Biochemist: The target is an NlpE C-terminal OB domain-containing protein from Vibrionaceae: MLTTRSRIKTVSLLFTFLLSACSSEPYVGETETMEGVYTWGHEVHSFQPCNTDKYYWVEGQDSVLKPLIEEASKLQAEQEEPYQPIYVKIKAEIEPQVTTGFAADYDGAIKILAVQESHSSVPKQCKAPL

The starting nanobody, numbered sequentially along its chain, is: QVQLVESGGGLVQAGGSLRLSCAASGRTSSIKAYGWFRQAPGKERESVAAIYAKIPITHYADSVKGRFTISRDNSKNTVYLQMNSLKPEDTAVYYCAAGARLEDNPDGYIDYWGQGTQVTVSS

This is the structural model for those sequences.
């Protein structure tokens, strides 16, 4: 009366591939929304994307850049210290690296097309390497 | 690998000045920034000043603004901290530091440290 059949289970190893969407570095001609730190001052016009060690020379139309430059100048005067960081969320176009002048010391160049957000409170992940 | 060697520490009276030097050697081309840190007895190490390796962006702790100046001399591969109007509160071991990459370490990603140089400010 009643034999218990042992079920032999075929163990299929299902490899679940987790696709991590790693941010690739921007390429020339790419337009993208970026967040990072804007710095303007003597010999400096810089954008550093959050969570990176890259800093880009900044270009753009005067009408787009003027509010950022005015904010940077105000912060410099208030803090009595140059190079005050401004957090920005921007739409920007990646430009060819500039090989002359101050811009040649940067990892690349961007053209800021629009400023979507700006303020002086910088998130922790956006701060400089040191 | 990168080596950092500090020098220029010593004993100085309050109101005096001192210049620290940090000589960098080895594979320095990957360094993105240099900094000075300090640690007083019984206290946590704190940031003092930082400078980008290739562009002139600098940062200072509030407690040293207007008194301390960080600079670099690329021909000597050396970073300096000019300390003016010294106070007894500036007494600490001063460390040179260097960072190559920013990661998920928001206190600064520091790849290399020097051994430190003592600064003592007497009243």
């Amino acid at each position: 009366m009643l034999t218990t059949r042992s079920r032999i289970k075929t163990v299929s190893l299902l490899f679940t591939f987790l696709l991590s969407a790693c941010s690739s570095e921007p390429y020339v001609g790419e337009t993208e929304t970026m967040e990072g730190v804007y710095t303007w001052g003597h010999e400096v016009h810089s954008f550093q994307p959050c969570n990176t060690d890259k800093y880009y020379w900044v270009e753009g139309q005067d009408s787009v850049l003027k509010p950022l430059i005015e904010e940077a100048s105000k912060l410099q005067a208030e803090q009595e210290e140059p190079y005050q960081p401004i957090y920005v969320k921007i739409k920007a176009e990646i430009e060819p690296q500039v090989t002359t002048g101050f811009a040649a010391d940067y990892d690349g160049a961007i053209k800021i097309l629009a400023v979507q957000e700006s303020h002086s409170s910088v998130p922790k992940q956006c701060k400089a390497p040191l | 690998q990168v080596q950092l060697v500090e020098s220029g520490g010593g004993l100085v009276q309050a109101g005096g000045s001192l210049r620290l030097s940090c000589a960098a050697s080895g594979r320095t081309s990957s360094i993105k920034a240099y900094g000075w840190f300090r640690q007083a007895p019984g206290k946590e190490r704190e940031s003092v000043a930082a400078i980008y390796a290739k562009i002139p962006i600098t940062h200072y702790a509030d407690s040293v603004k207007g008194r301390f100046t960080i600079s670099r001399d690329n021909s000597k591969n050396t970073v300096y901290l000019q300390m003016n109007s010294l106070k007894p509160e500036d007494t600490a071991v001063y460390y040179c530091a260097a960072g190559a990459r920013l990661e998920d370490n928001p206190d600064g990603y520091i790849d290399y440290w020097g051994q430190g140089t003592q600064v003592t400010v007497s009243s």

Structural biologist: All the structures and binding effects here are computed, not measured.

Biochemist: What happens in the first trial, with K32E and G35P in the binder's CDR1 and R101Y in CDR3?

Structural biologist: Predicted binding is much weaker, and no reliable pose emerges. Binder K32 originally packs against target D53 and forms a salt bridge with target D107, so glutamate there may be repelled. Proline could also distort the strand at 35, and the mutations' effects cannot be separated.

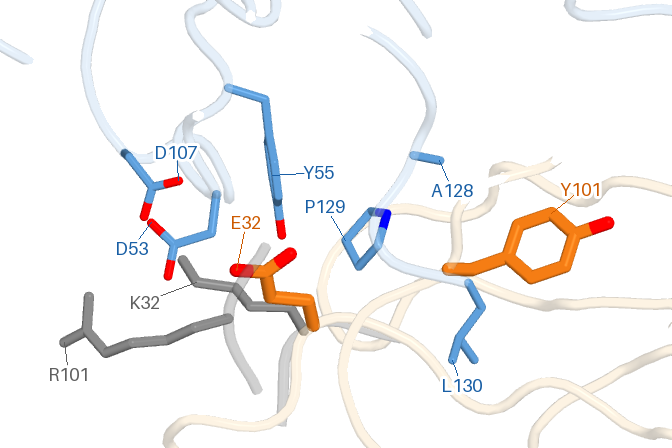
K32E and R101Y overlaid on the earlier pose near target D53, Y55 and D107, with old side chains gray, new ones orange and target residues blue. Here and below, any dashes link polar atoms that lie close in one sampled model; the text goes by what most predictions agree on, which may be fewer bonds.

Biochemist: And Y34K in CDR1, with G99L and D111I in CDR3?

Structural biologist: Predicted affinity increases, making this the incumbent. Glycine 99 only grazes target L130, whereas leucine packs against target D53, P129 and L130. Isoleucine 111 also reaches L130, where aspartate had no lasting contact, while position 34 stays peripheral. Covering this hydrophobic patch plausibly helps, though no mutation is tested alone. The pose shifts, costing binder K65 its salt bridge with target E81.

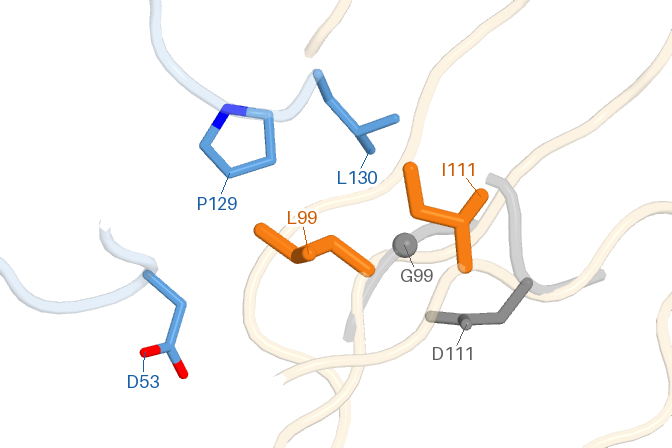
G99L and D111I beside target D53, P129 and L130.

Biochemist: What about H59Y in CDR2?

Structural biologist: Predicted binding is weaker, so the incumbent stays. Histidine merely brushes target Y83, while tyrosine hydrogen-bonds to target T39 and packs against P85, A128 and P129. Binder Y109 loses its contact with target P129, but the contacts do not clearly explain the decline.

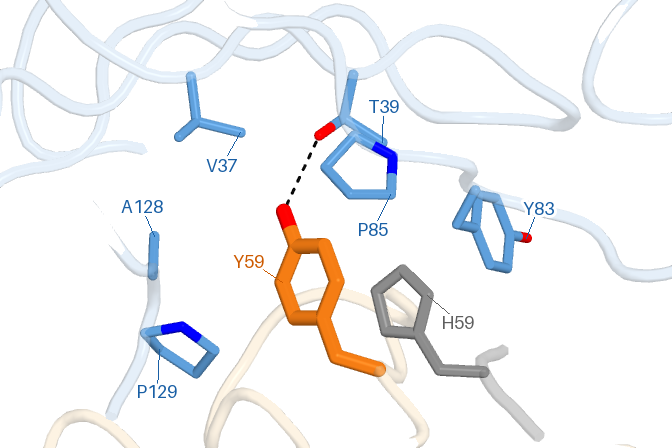
H59Y with target T39, Y83, P85, A128 and P129.

Biochemist: How does Y52R, also in CDR2, fare?

Structural biologist: It increases predicted affinity and is carried forward. Tyrosine hydrogen-bonds to target Q48 and packs against Q48 and Y55. Arginine gives up Q48, keeps Y55 and forms a salt bridge with target D53. Its long, charged side chain seems to suit an aromatic ring with an acid nearby, even though binder I111 slips off target L130.

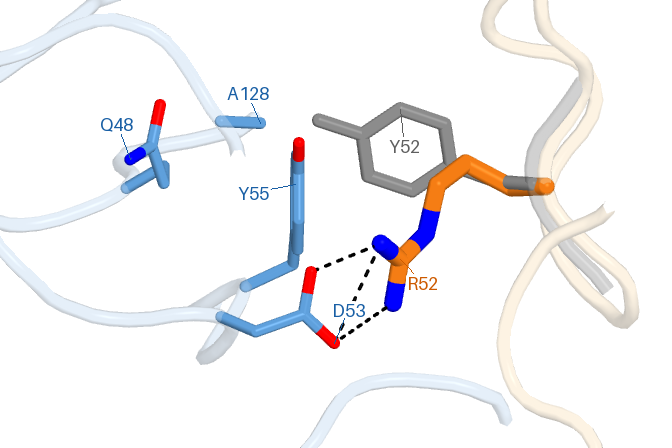
Y52R among target Q48, D53 and Y55.

Biochemist: What does A97I do, at the base of CDR3?

Structural biologist: Predicted affinity decreases, and the mutation is dropped. Isoleucine packs against target L130, which alanine scarcely reaches, but binder F37 and A50 lose their hold on that leucine. Binder D107 also loses its salt bridge to target K54. The extra bulk may displace L130 from a better seat.

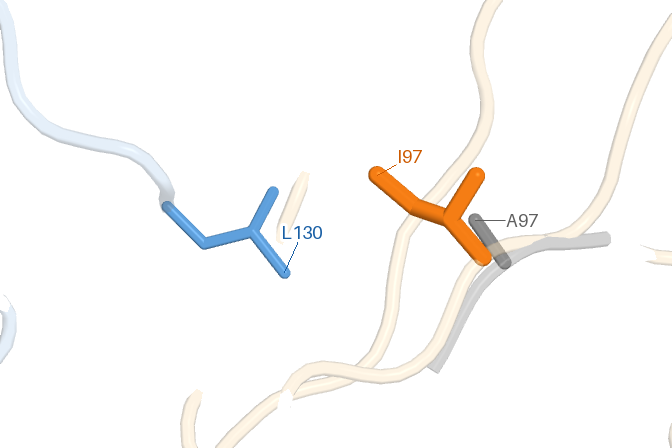
A97I next to target L130.

Biochemist: Suppose CDR3 takes L99I, P106L and D107K together?

Structural biologist: The incumbent stands, because predicted binding is weaker. In a shifted pose, isoleucine 99 just skims target L130, losing leucine's packing on target D53, P129 and L130. Positions 106 and 107 make no stable contact, so the salt bridge to target K54 is gone. Branching at 99 or charge reversal at 107 could each contribute.

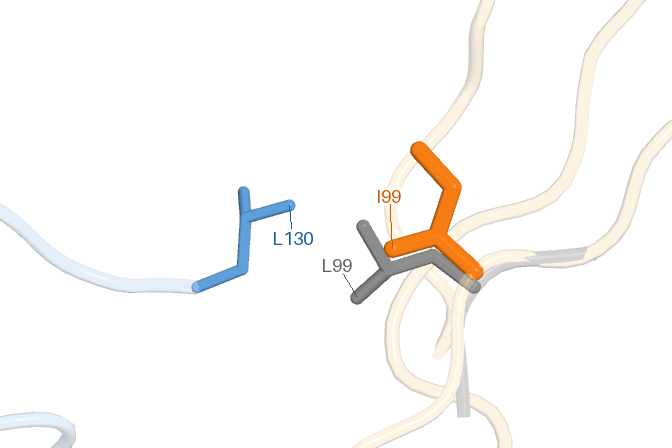
L99I near target L130, with the old binder superposed on the new pose.

Biochemist: And I57V in CDR2, with A97I and Y109L in CDR3?

Structural biologist: Predicted affinity decreases sharply, with no dependable pose, so none is kept. In the incumbent, I57 packs against target T39, V44 and Y55, and Y109 against target P129. Smaller side chains may cover these surfaces poorly, but A97I is already unfavorable alone.

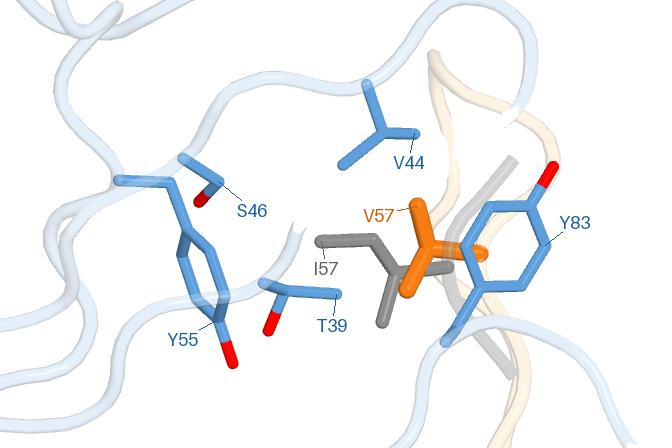
I57V overlaid on the earlier pose, near target T39, V44 and Y55.

Biochemist: What comes of K34W in CDR1 and Y109W in CDR3?

Structural biologist: Predicted binding is stronger, and this becomes the incumbent. Tryptophan 34, like lysine, hardly meets target L130, and tryptophan 109 packs on target P129 as tyrosine does. The pose shifts, however: binder Y60 packs on target E81, binder K65 regains its salt bridge to E81, and binder I111 returns to target L130. The larger rings may help by reseating the binder, though neither can be credited alone.

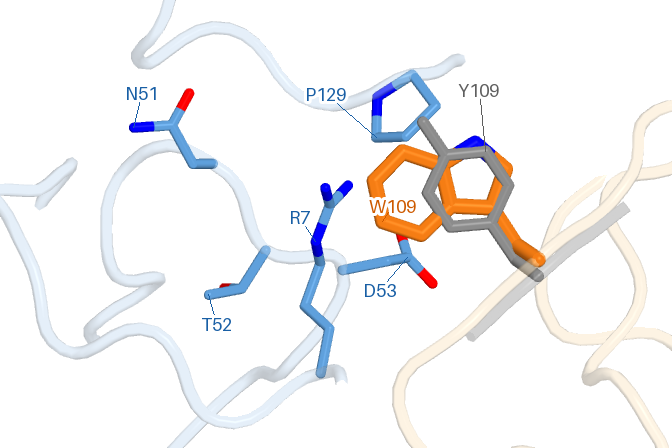
Y109W with target R7, D53 and P129.

Biochemist: What about I57L by itself, in CDR2?

Structural biologist: Predicted affinity is essentially unchanged, and isoleucine stays. Both side chains pack against target T39, V44 and Y55, suggesting that this surface accepts either shape at the same hydrophobic size.

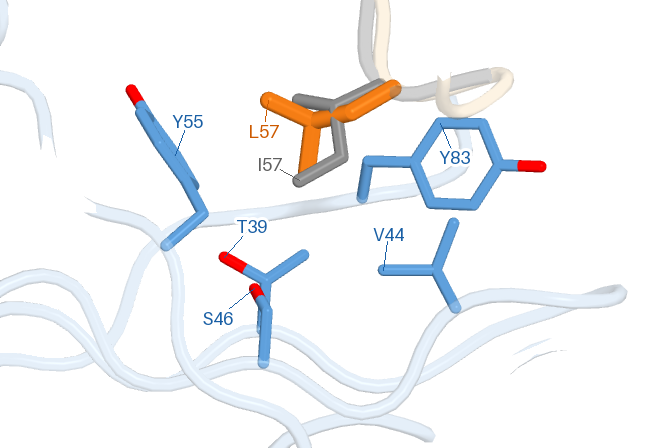
I57L against target T39, V44 and Y55.

Biochemist: How about A50P in CDR2 with I111P in CDR3?

Structural biologist: This pair makes predicted binding much weaker and is discarded. Proline 50 still packs on target L130 as alanine does, but proline 111 loses that contact. The binder shifts, breaking the salt bridge from its R52 to target D53 and the backbone hydrogen bond from its P106 to target K54. Proline's constrained backbone may misposition these loops.

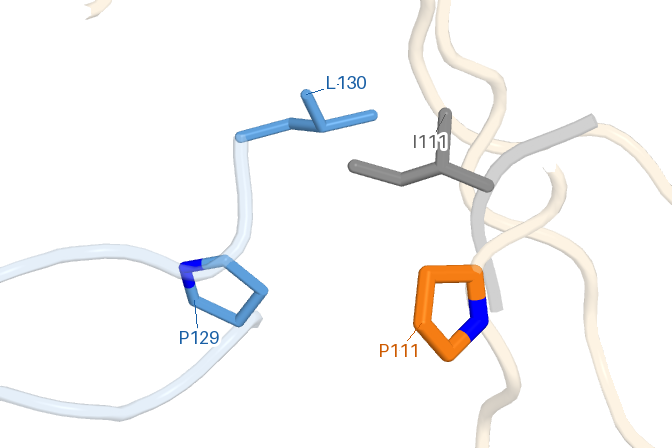
I111P near target P129 and L130.

Biochemist: And H59L in CDR2 with N105Y in CDR3?

Structural biologist: Predicted affinity decreases greatly, leaving the incumbent in place. Leucine, like histidine, only grazes target E81, and tyrosine loses asparagine's faint contact with target I8. As the pose moves, binder K32 loses its hydrogen bond to the backbone of target D53, and binder A33 leaves target L130. The mutated residues' own contacts explain little.

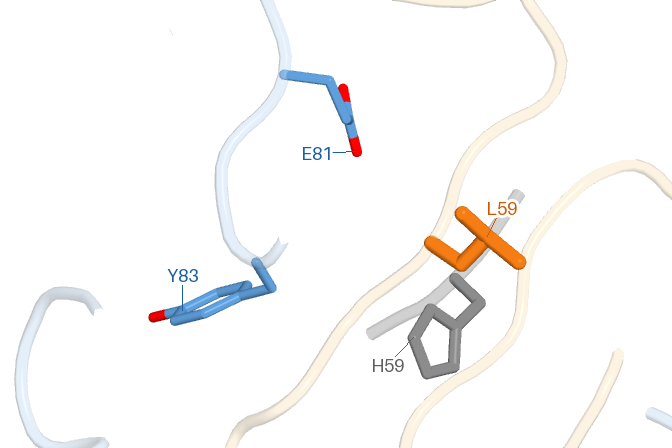
H59L beside target E81 and Y83.

Biochemist: What follows from R52L and P56D in CDR2, plus W109Y in CDR3?

Structural biologist: Predicted binding is far weaker, with no trustworthy pose, and the incumbent remains. Leucine cannot reproduce arginine's salt bridge to target D53, and aspartate puts a charge where proline packs on target V44. Tyrosine 109 packs on target P129 in earlier designs, so the CDR2 mutations seem the likelier causes.

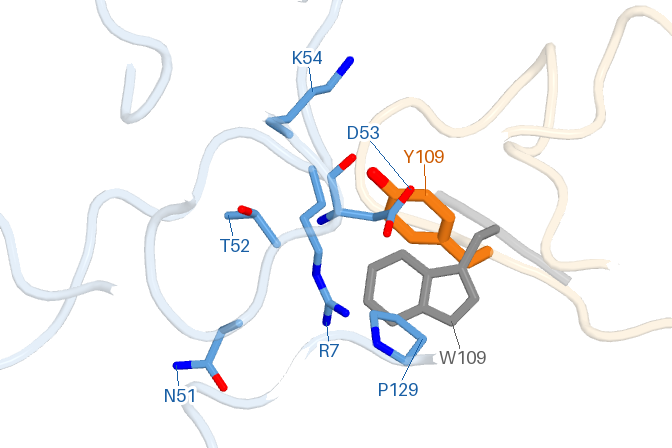
W109Y overlaid on the earlier pose, near target D53, K54 and P129.

Biochemist: What of A33W in CDR1, I55N in CDR2 and D107E in CDR3?

Structural biologist: A large decrease in predicted affinity rules them out, and the pose is uncertain. In the incumbent, A33 packs on target L130, where tryptophan may not fit. Binder I55 lies against target Y55, D105 and Y106, whose rings probably suit a hydrophobic partner better than asparagine. Glutamate 107 keeps the charge that pairs with target K54, but changes its reach.

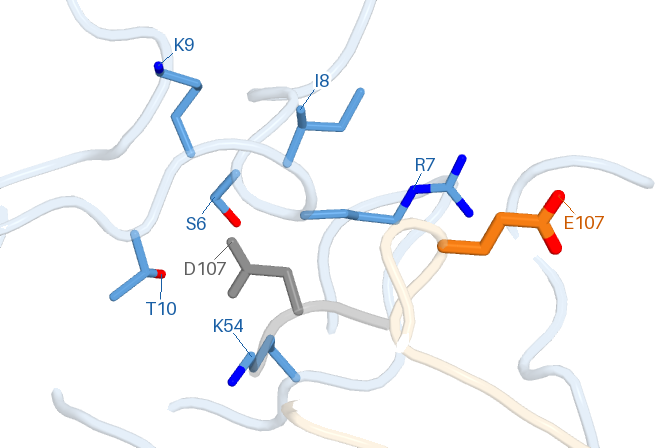
D107E overlaid on the earlier pose, near target R7, I8 and K54.

Biochemist: And P56M in CDR2 with I111V in CDR3?

Structural biologist: Predicted binding is much weaker, so neither is retained. Methionine trades proline's packing on target V44 for packing on target E43 and a backbone hydrogen bond to target Y83. The shorter valine has no sustained contact with target L130. The new interactions apparently fail to repay the lost hydrophobic ones.

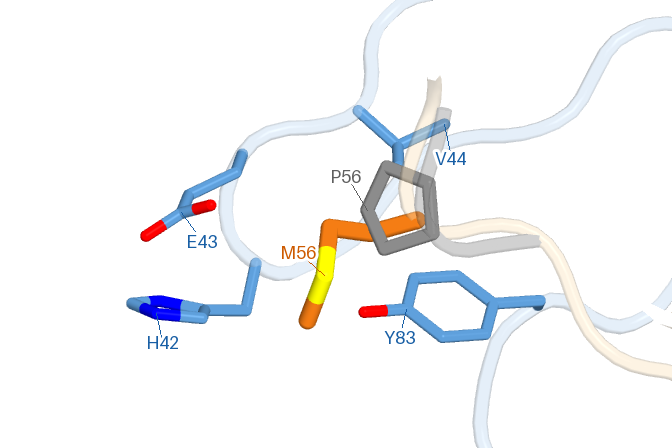
P56M among target E43, V44 and Y83.

Biochemist: What does R52T do alone, in CDR2?

Structural biologist: Predicted affinity decreases steeply, and arginine stays. Threonine barely reaches target Y55 and L130, losing both the packing on Y55 and the salt bridge to target D53. The pose shifts, and binder L99 leaves D53 too. Since tyrosine also packs on Y55 but fares worse than arginine, both reach and charge probably matter.

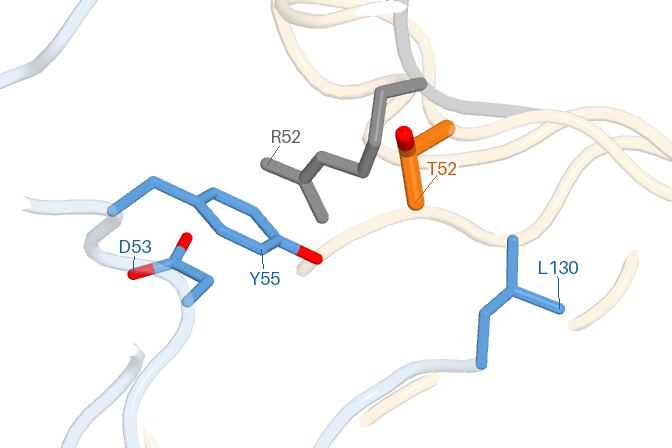
R52T near target D53, Y55 and L130.

Biochemist: Which design is best overall?

Structural biologist: The incumbent carrying Y34W, Y52R, G99L, Y109W and D111I relative to the start. Its predicted binding is much stronger, and its modelled interface is confident.

Its sequence is: QVQLVESGGGLVQAGGSLRLSCAASGRTSSIKAWGWFRQAPGKERESVAAIRAKIPITHYADSVKGRFTISRDNSKNTVYLQMNSLKPEDTAVYYCAALARLEDNPDGWIIYWGQGTQVTVSS

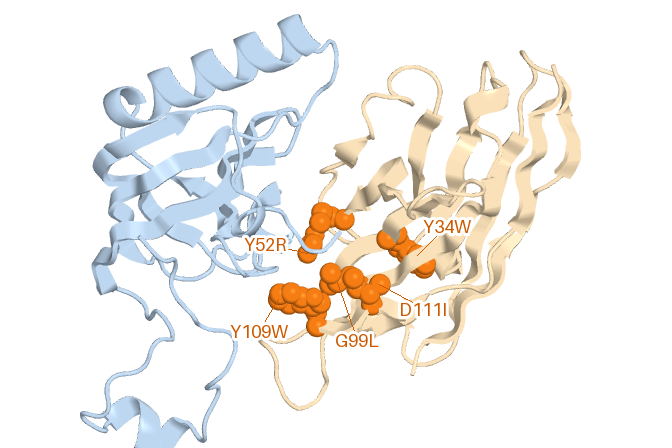
The whole final complex, with the target pale blue, the binder pale orange and side chains that differ from the start as orange spheres.

Biochemist: So what does this target want from a binder?

Structural biologist: The predictions favor hydrophobic cover for target P129 and L130, from binder L99, W109 and I111 alongside F37 and the small A33 and A50. They favor a long, positive side chain at binder 52, pairing with target D53 and lying against target Y55. Binder K32 also engages D53, while binder D107 pairs with target K54, and binder K65 with target E81. The target surface around T39, V44, Y55 and Y106 suits nonpolar residues: binder I55, P56, and isoleucine or leucine at 57.

They disfavor threonine at binder 52, isoleucine at 97 and tyrosine at 59, although the last two make new contacts themselves. Less certainly, because these mutations come in combinations, they argue against charge reversals at 32 and 107, new prolines, polar residues at 55 and 56, and shortening 111.